# Shaping a helical minibinder against a holin

A tryptophan stands out from one helix of this site, its broad indole ring set among aliphatic side chains, with a glutamine about two turns away. The target is a holin from Gammaproteobacteria, possibly a single domain of it, and the binder is a 78-residue miniprotein.

Target sequence: MYLILLRFWLRRFTFTFAAAVMMLGYWNYTHYGFTQNVIINTWAWSLVAAVITSSLTTYLAYLRARKATRKAQEKSSPK

Starting binder: SEEEIKKEIIEITIAVIGVVLHQFITLLIFIYYDIKNGGDDGGLEEMFKIAIYSLTHLFTKTYEILKKIDKLIEKINQ

Modelled complex:
């Protein structure tokens, strides 16, 4: 269970961070130009977004997996 | 060989922490360049090169760690 959750978290973190860097980087570039502050701001918010998003989605995936296991047990024991 | 599996899990956990820490250190390096140049954009080229390197490193290390996790799961399930 631990390794599966860790695998899921890492995938989410990597994709979310990369996506956030590209999206926020583009937004900041079009509004402020290419400056040192743009790079810092983009990286800082991308890191925060990636940590929060990957942690939340991993927790939700855990809850869904737990619920699905209980539902499968109910089906295999018809009443 | 249960001790060997525990050791591999710890190494993978440390590697994942290292990925996050690397991005935080990159941010600190960016802040250093901004302070060092006194608001002049003199460090901009270097910061951009470091940004590209950091993203490349992130994907490379993530792929490597995911492969290690998959191998370990397979080993545990045999």
């Amino acid at each position: 269970m631990y390794l599966i959750l860790l695998r899921f978290w890492l995938r989410r973190f990597t994709f979310t961070f990369a996506a956030a860097v590209m999206m926020l980087g583009y937004w900041n570039y079009t509004h402020y130009g290419f400056t040192q502050n743009v790079i810092i701001n983009t990286w800082a918010w991308s890191l925060v977004a990636a940590v929060i998003t990957s942690s939340l989605t991993t927790y939700l995936a855990y809850l869904r997996a737990r619920k699905a296991t209980r539902k499968a047990q109910e089906k295999s024991s018809p009443k | 060989s249960e001790e060997e599996i525990k050791k591999e899990i710890i190494e993978i956990t440390i590697a994942v922490i290292g990925v996050v820490l690397h991005q935080f250190i990159t941010l600190l390096i960016f802040i250093y360049y901004d302070i060092k140049n006194g608001g002049d954009d003199g460090g901009l080229e270097e910061m951009f090169k470091i940004a590209i390197y950091s993203l490349t490193h992130l994907f490379t290390k993530t792929y490597e760690i995911l492969k290690k996790i998959d191998k370990l799961i397979e080993k545990i399930n045999q």

Every gain, loss and neutral effect described here is a computational estimate, as is every structure; nothing was measured.

At the start, the binder's two helices surrounded that tryptophan, target W43, while the loop between them hydrogen-bonded to target Q36. Their far ends lay against target Y2, L3 and R7. Each mutant was made from the current lead, the best design up to that point, and compared with it.

## 1. L72K

For binding to the target, L72K was predicted to be very harmful. Binder L72, near the end of helix 2, had rested against target L3. The mutant could not be placed reliably, so its contacts are unknown, but a charged amine is plausibly a poor partner for that leucine.

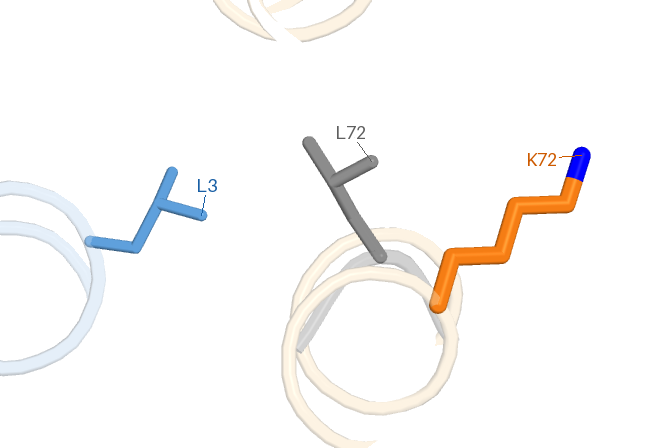
L72K laid onto the earlier design's pose, with the old side chain gray, the new one orange and target L3 blue. In every panel, a dashed line is a polar contact in that particular model; the text counts only contacts that most of the models share.

## 2. Y33A, L44F, A51G, L66R

Together, Y33A, L44F, A51G and L66R seemed to diminish predicted affinity. Binder F44, at the start of helix 2, lacked the leucine's backbone hydrogen bond to target Q36, and the bonds to Q36 from binder D34 and G43 went too. G51 only grazed target W43, while R66 gave up target L10 and brought a like charge near target R7. Position 33 stayed marginal. Several of these changes could have contributed.

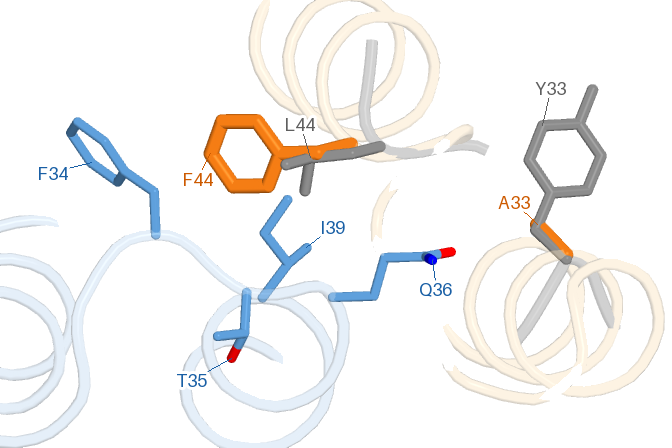
L44F and Y33A with target F34, T35, Q36 and I39.

## 3. V19W, Q23I, L44H, L66Y

Computed affinity after V19W, Q23I, L44H and L66Y stood below that of the current lead. The larger W19 reached target W9 and L10 as well as F13, but binder V16 lost W9 and L10, suggesting that one side chain had displaced another. I23 lost the glutamine's hydrogen bond to target W43, H44 lost target I39 and the backbone bond to Q36, and Y66 no longer met target L10.

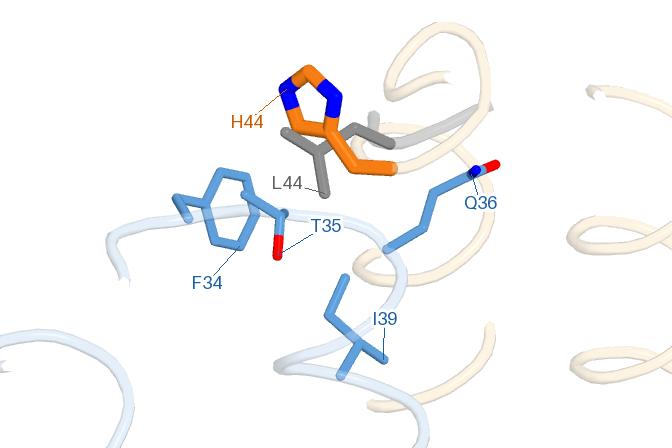
L44H with target F34, T35, Q36 and I39.

## 4. L44R, L58K, L66M

It would seem that L44R, L58K and L66M left modelled affinity lower. Binder R44 kept the backbone bond to target Q36 and added a bond to the backbone of target F34, though it left I39. K58 put a charge against target F13 and F17, and M66 traded target L10 for R11. Desolvating a lysine between aromatic rings is a likely cost, but it was not tested alone.

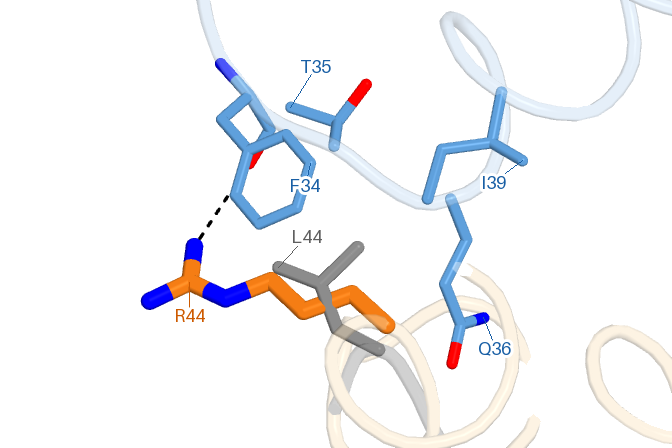
L44R with target F34, T35, Q36 and I39.

## 5. T13I, F30I, D41G

With T13I, F30I and D41G swapped in, the design ended up a weaker predicted binder. Lacking a hydroxyl, binder I13 lost the hydrogen bond to target Y2. I30 touched target I39 and I40 but no longer reached W43, as the phenylalanine had. In the loop, G41 dropped the aspartate's bond to the target Q36 backbone. New packing elsewhere apparently did not compensate.

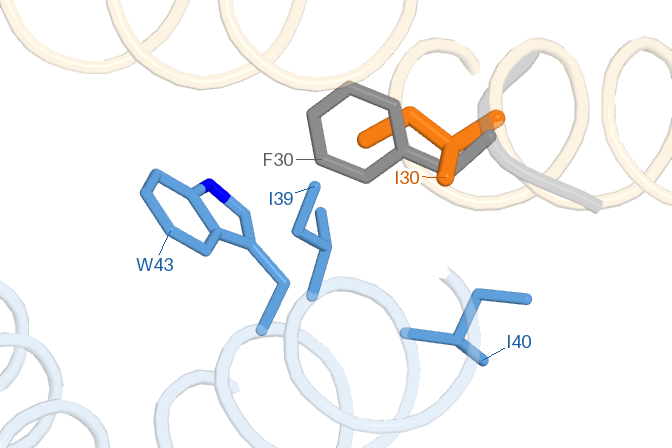
F30I with target I39, I40 and W43.

## 6. E45Y

For binding to the target, E45Y was computed to be essentially inconsequential. Neither glutamate nor tyrosine at this helix 2 position made a lasting contact with the target, which probably explains why so large a chemical change mattered so little. The edit was not kept.

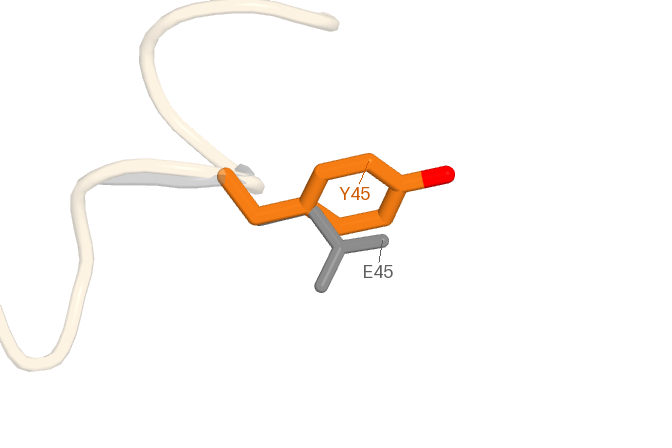
E45Y, with no target residue near enough to draw.

## 7. V16I

V16I seemed to leave predicted affinity intact. Both side chains sat on helix 1 against target L6, W9 and L10. That hydrophobic patch appeared to have room for an extra carbon without rewarding it, and the valine stayed.

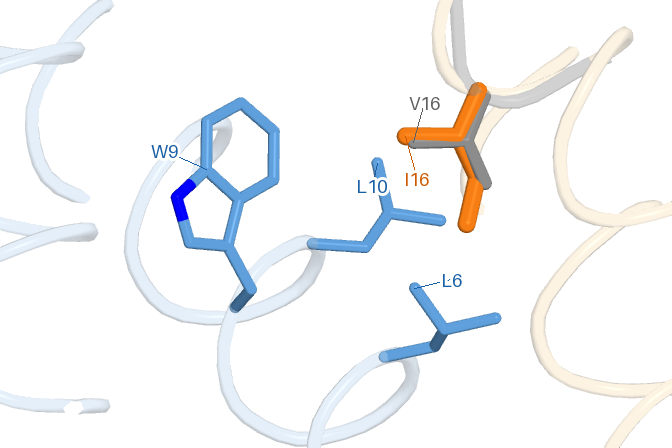
V16I with target L6, W9 and L10.

## 8. F24L

Modelled affinity after F24L stood about level with that of the current lead. The leucine on helix 1 leaned on target L47 just as the phenylalanine had, so this contact seems to need no aromatic ring. The starting design remained the current lead.

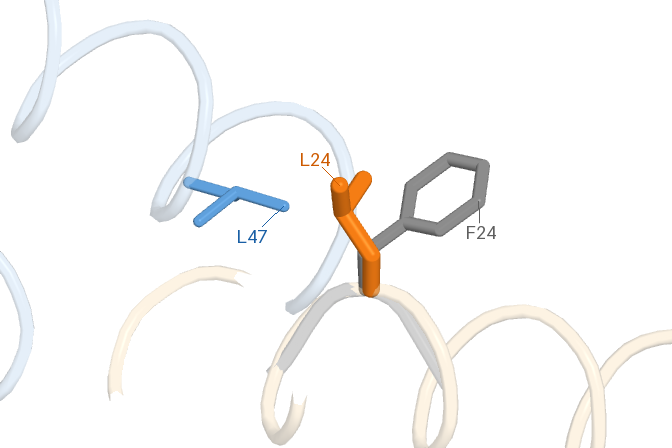
F24L with target L47.

## 9. A51V

It would seem that A51V left predicted affinity higher. The alanine on helix 2 already touched target W43, and the valine kept the same partner. My reading is that its two extra methyl groups filled the space beside the indole more snugly. This mutant became the current lead.

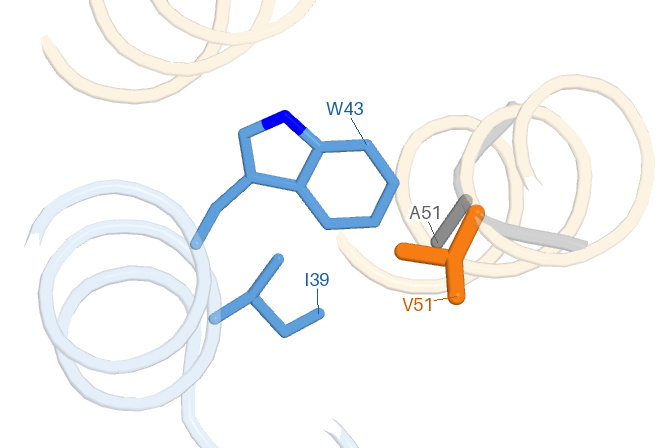
A51V with target I39 and W43.

## 10. D34L, L44Y, L58F, I65T

Swapping in D34L, L44Y, L58F and I65T gave a weaker binder in the prediction. Binder Y44 held only target F34, giving up T35, I39 and the backbone bond to Q36, and binder D41 also lost its bond to Q36. L34 still bonded to target Q36 through the backbone, while F58 and T65 kept their predecessors' partners. The loosened grip around position 44 is therefore the most visible suspect.

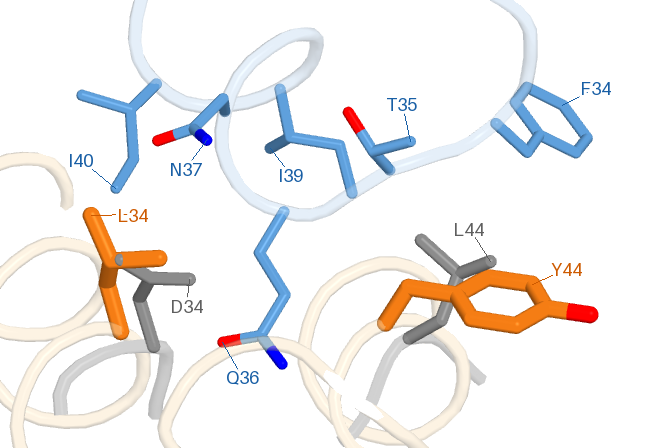
L44Y and D34L with target F34, T35, Q36, N37, I39 and I40.

## 11. T26E

For binding to the target, T26E was predicted to be harmful. The glutamate on helix 1 still lay against target W43, but binder L55 lost its contact with that ring. A longer, charged side chain probably sits badly in this largely nonpolar cluster, and may disturb how its neighbours meet the indole.

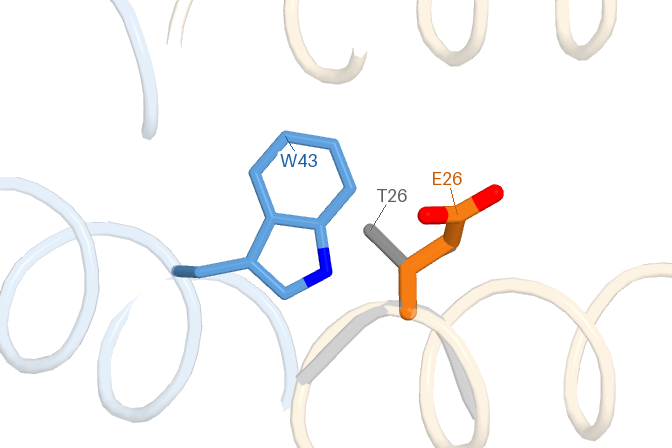
T26E with target W43.

## 12. F30E, D41E, I73M

F30E, D41E and I73M seemed to diminish computed affinity sharply, and no trustworthy binding arrangement emerged. In the current lead, binder F30 covered target I39 and W43, D41 bonded to the target Q36 backbone, and I73 touched target L3. Replacing a phenyl ring with a carboxylate on a hydrophobic surface is the harshest change, though the two milder edits cannot be cleared.

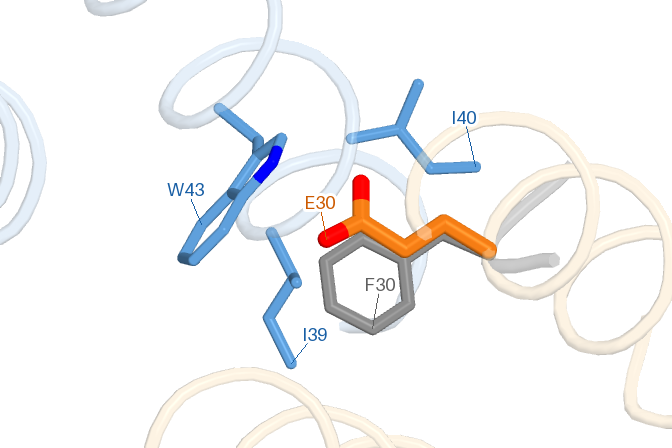
F30E laid onto the earlier design's pose, with target I39, I40 and W43.

## 13. L27R, Y33S, D70E, I76L

Predicted affinity after L27R, Y33S, D70E and I76L stood far below that of the current lead. The mutant's position on the target was too uncertain to yield contacts. Binder L27 had nestled among target I40, W43 and A44, where a long, charged arginine would presumably be hard to house. D70E kept the charge that had paired with target R7, and binder positions 33 and 76 had been peripheral, so I suspect L27R most.

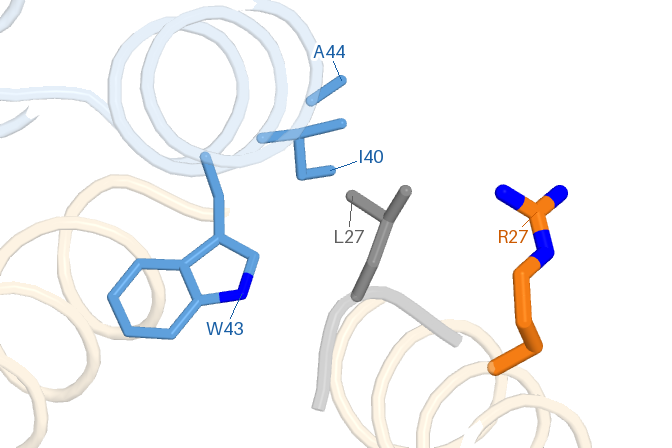
L27R laid onto the earlier design's pose, with target I40, W43 and A44.

## 14. D34L, V51F, L58I, L66R

It would seem that D34L, V51F, L58I and L66R left expected affinity lower. Binder F51 reached beyond target W43 to V21, I39 and T42, yet binder V20, Q23 and G43 lost contacts, as though the ring had shifted the fit. L34 made no hydrogen bond to target Q36, I58 lost target T14, and R66 again set a positive charge near target R7. The blame cannot be apportioned.

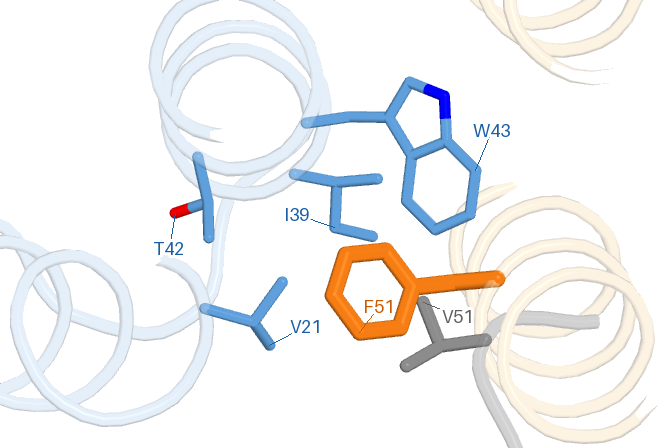
V51F with target V21, I39, T42 and W43.

## 15. F48L, S54G, T62V, L66M

With F48L, S54G, T62V and L66M, all on helix 2, the design ended up a weaker modelled binder. V62 kept the threonine's shape and packing but had no hydroxyl to bond with target T14, and G54 had no side chain to offer target W43. L48 and M66 retained the old partners, with L48 adding target I39, so the losses at 54 and 62 look the likelier causes.

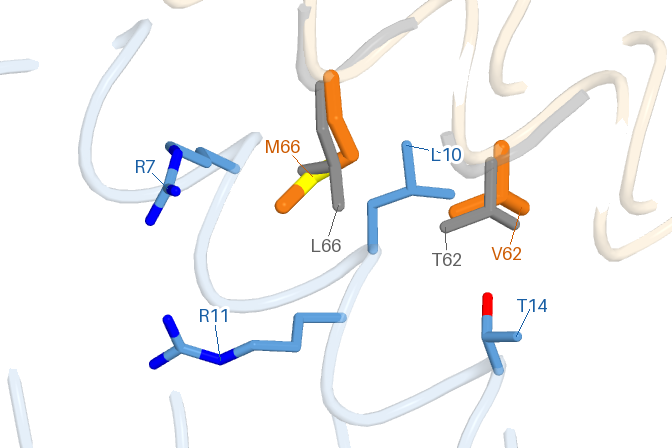
L66M and T62V with target R7, L10, R11 and T14.

## 16. Y33A, G43A, L44K, I73E

For binding to the target, the combination of Y33A, G43A, L44K and I73E was predicted to be beneficial. Binder E73 still touched target L3 and formed a new salt bridge with target R7. K44 gave up some packing but kept the backbone bond to target Q36 and bonded to the backbone of target F34. A43 preserved the glycine's bond to target Q36, and A33 lay off the interface.

The new polar pairings may explain the gain, although arginine at 44 had made the same contacts in a mutant that fared worse. All four edits passed into the current lead.

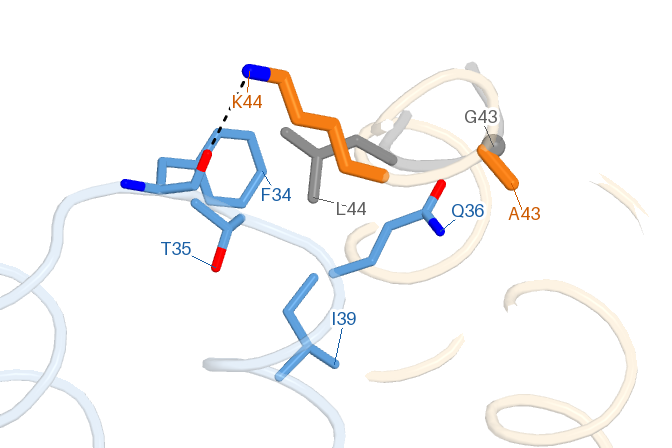
L44K and G43A with target F34, T35, Q36 and I39.

## 17. D34T, D41N, E45Y

D34T, D41N and E45Y together seemed to enhance predicted affinity. Binder T34 preserved the hydrogen bond to target Q36 and the contact with I40, whereas N41 lost its bond and merely brushed the target. Y45 now lay against target F34. That aromatic pairing is an attractive explanation, but E45Y alone had been neutral, so any benefit presumably depended on its altered surroundings. All three edits were carried forward.

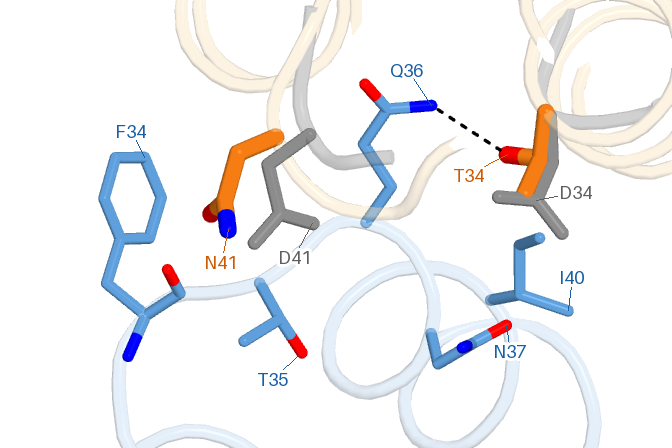
D34T and D41N with target F34, T35, Q36, N37 and I40.

## 18. Q23F, D40S, A43Y

Computed affinity after Q23F, D40S and A43Y stood far below that of the current lead. Binder D40 had by now become the hub of a hydrogen-bond network with target T35, Q36 and N37, and the shorter, neutral serine scarcely reached Q36. F23 added packing with target F13 and W43, but binder V19 and L55, respectively, lost those partners. Y43 kept its backbone bond. Dismantling the loop network probably mattered, perhaps along with crowding at 23.

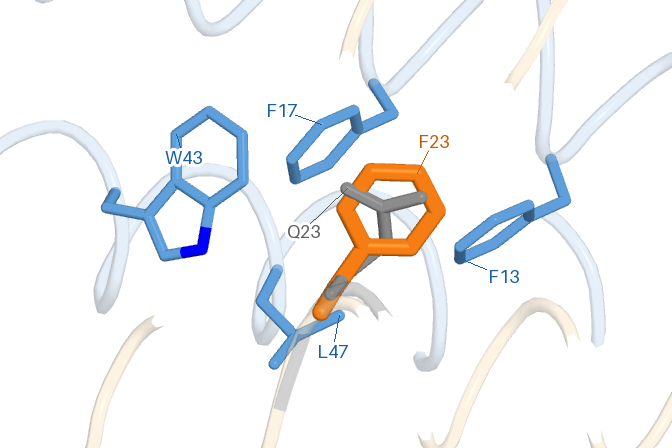
Q23F with target F13, F17, W43 and L47.

## 19. L27I, K44F, L55K

It would seem that L27I, K44F and L55K left predicted affinity much lower. Binder K55 abandoned target F17 and A18 and carried its charge next to V21 and W43, probably a costly setting for it. I27 lost target I40. F44 lost the hydrogen bonds to target F34 and Q36, and binder Y45 came away from F34. Each edit removed something, so none can be singled out.

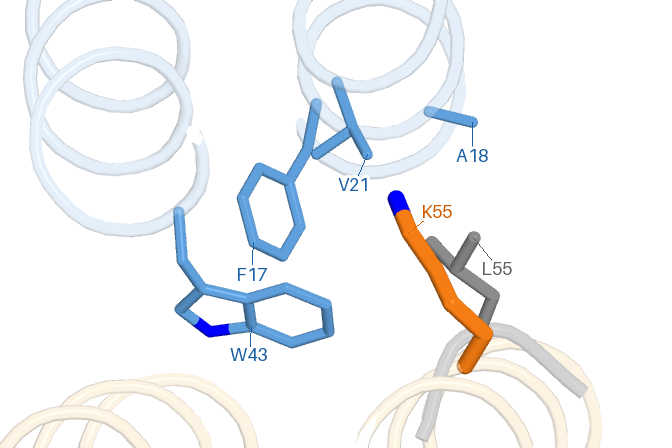
L55K with target F17, A18, V21 and W43.

## The final design and what the target wants

The best design was mutant 17, which carried Y33A, D34T, D41N, G43A, L44K, E45Y, A51V and I73E and was predicted to bind far better than the starting design.

Final binder: SEEEIKKEIIEITIAVIGVVLHQFITLLIFIYATIKNGGDNGAKYEMFKIVIYSLTHLFTKTYEILKKIDKLEEKINQ

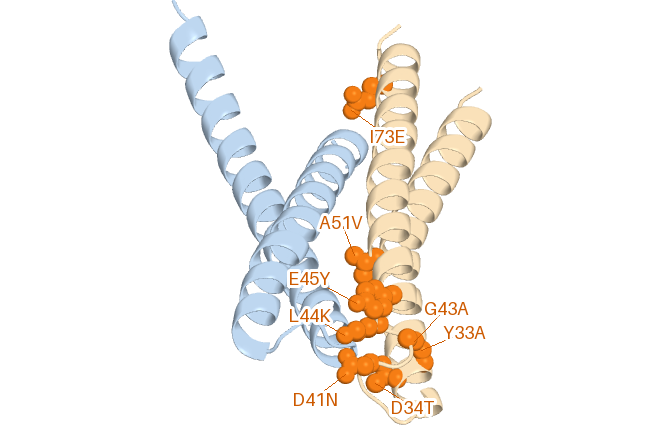
The final complex, with the target pale blue, the binder pale orange and the side chains that differ from the start as orange spheres.

The predictions favor an uncharged, mostly hydrophobic collar around target W43, built from binder T26, L27, F30, V51, S54 and L55, with Q23 adding a hydrogen bond. Valine at 51 was the only edit shown to help by itself, while glycine and phenylalanine there appeared in poorer mutants. Every mutant that put a charge into this collar fared worse, although only T26E was tested alone.

Along the target's first helix, they favor nonpolar side chains at binder 16, 58, 66 and especially 72, with threonines at 13 and 62 to bond with target Y2 and T14. Conservative hydrophobic swaps were tolerated at binder 16 and, opposite target L47, at 24. Near target R7, the favored design has acids at binder 70 and 73, and arginine at 66 looks best avoided.

Around target F34 to N37, the preference is for hydrogen bonds: a small polar residue at binder 34, aspartate at 40, and a backbone from 42 to 44 that can reach target Q36. Lysine at 44 and tyrosine at 45 suited that arrangement. Aromatic residues at 44 always lost the backbone bond to target Q36 and appeared only in weaker predicted binders, though always alongside other edits.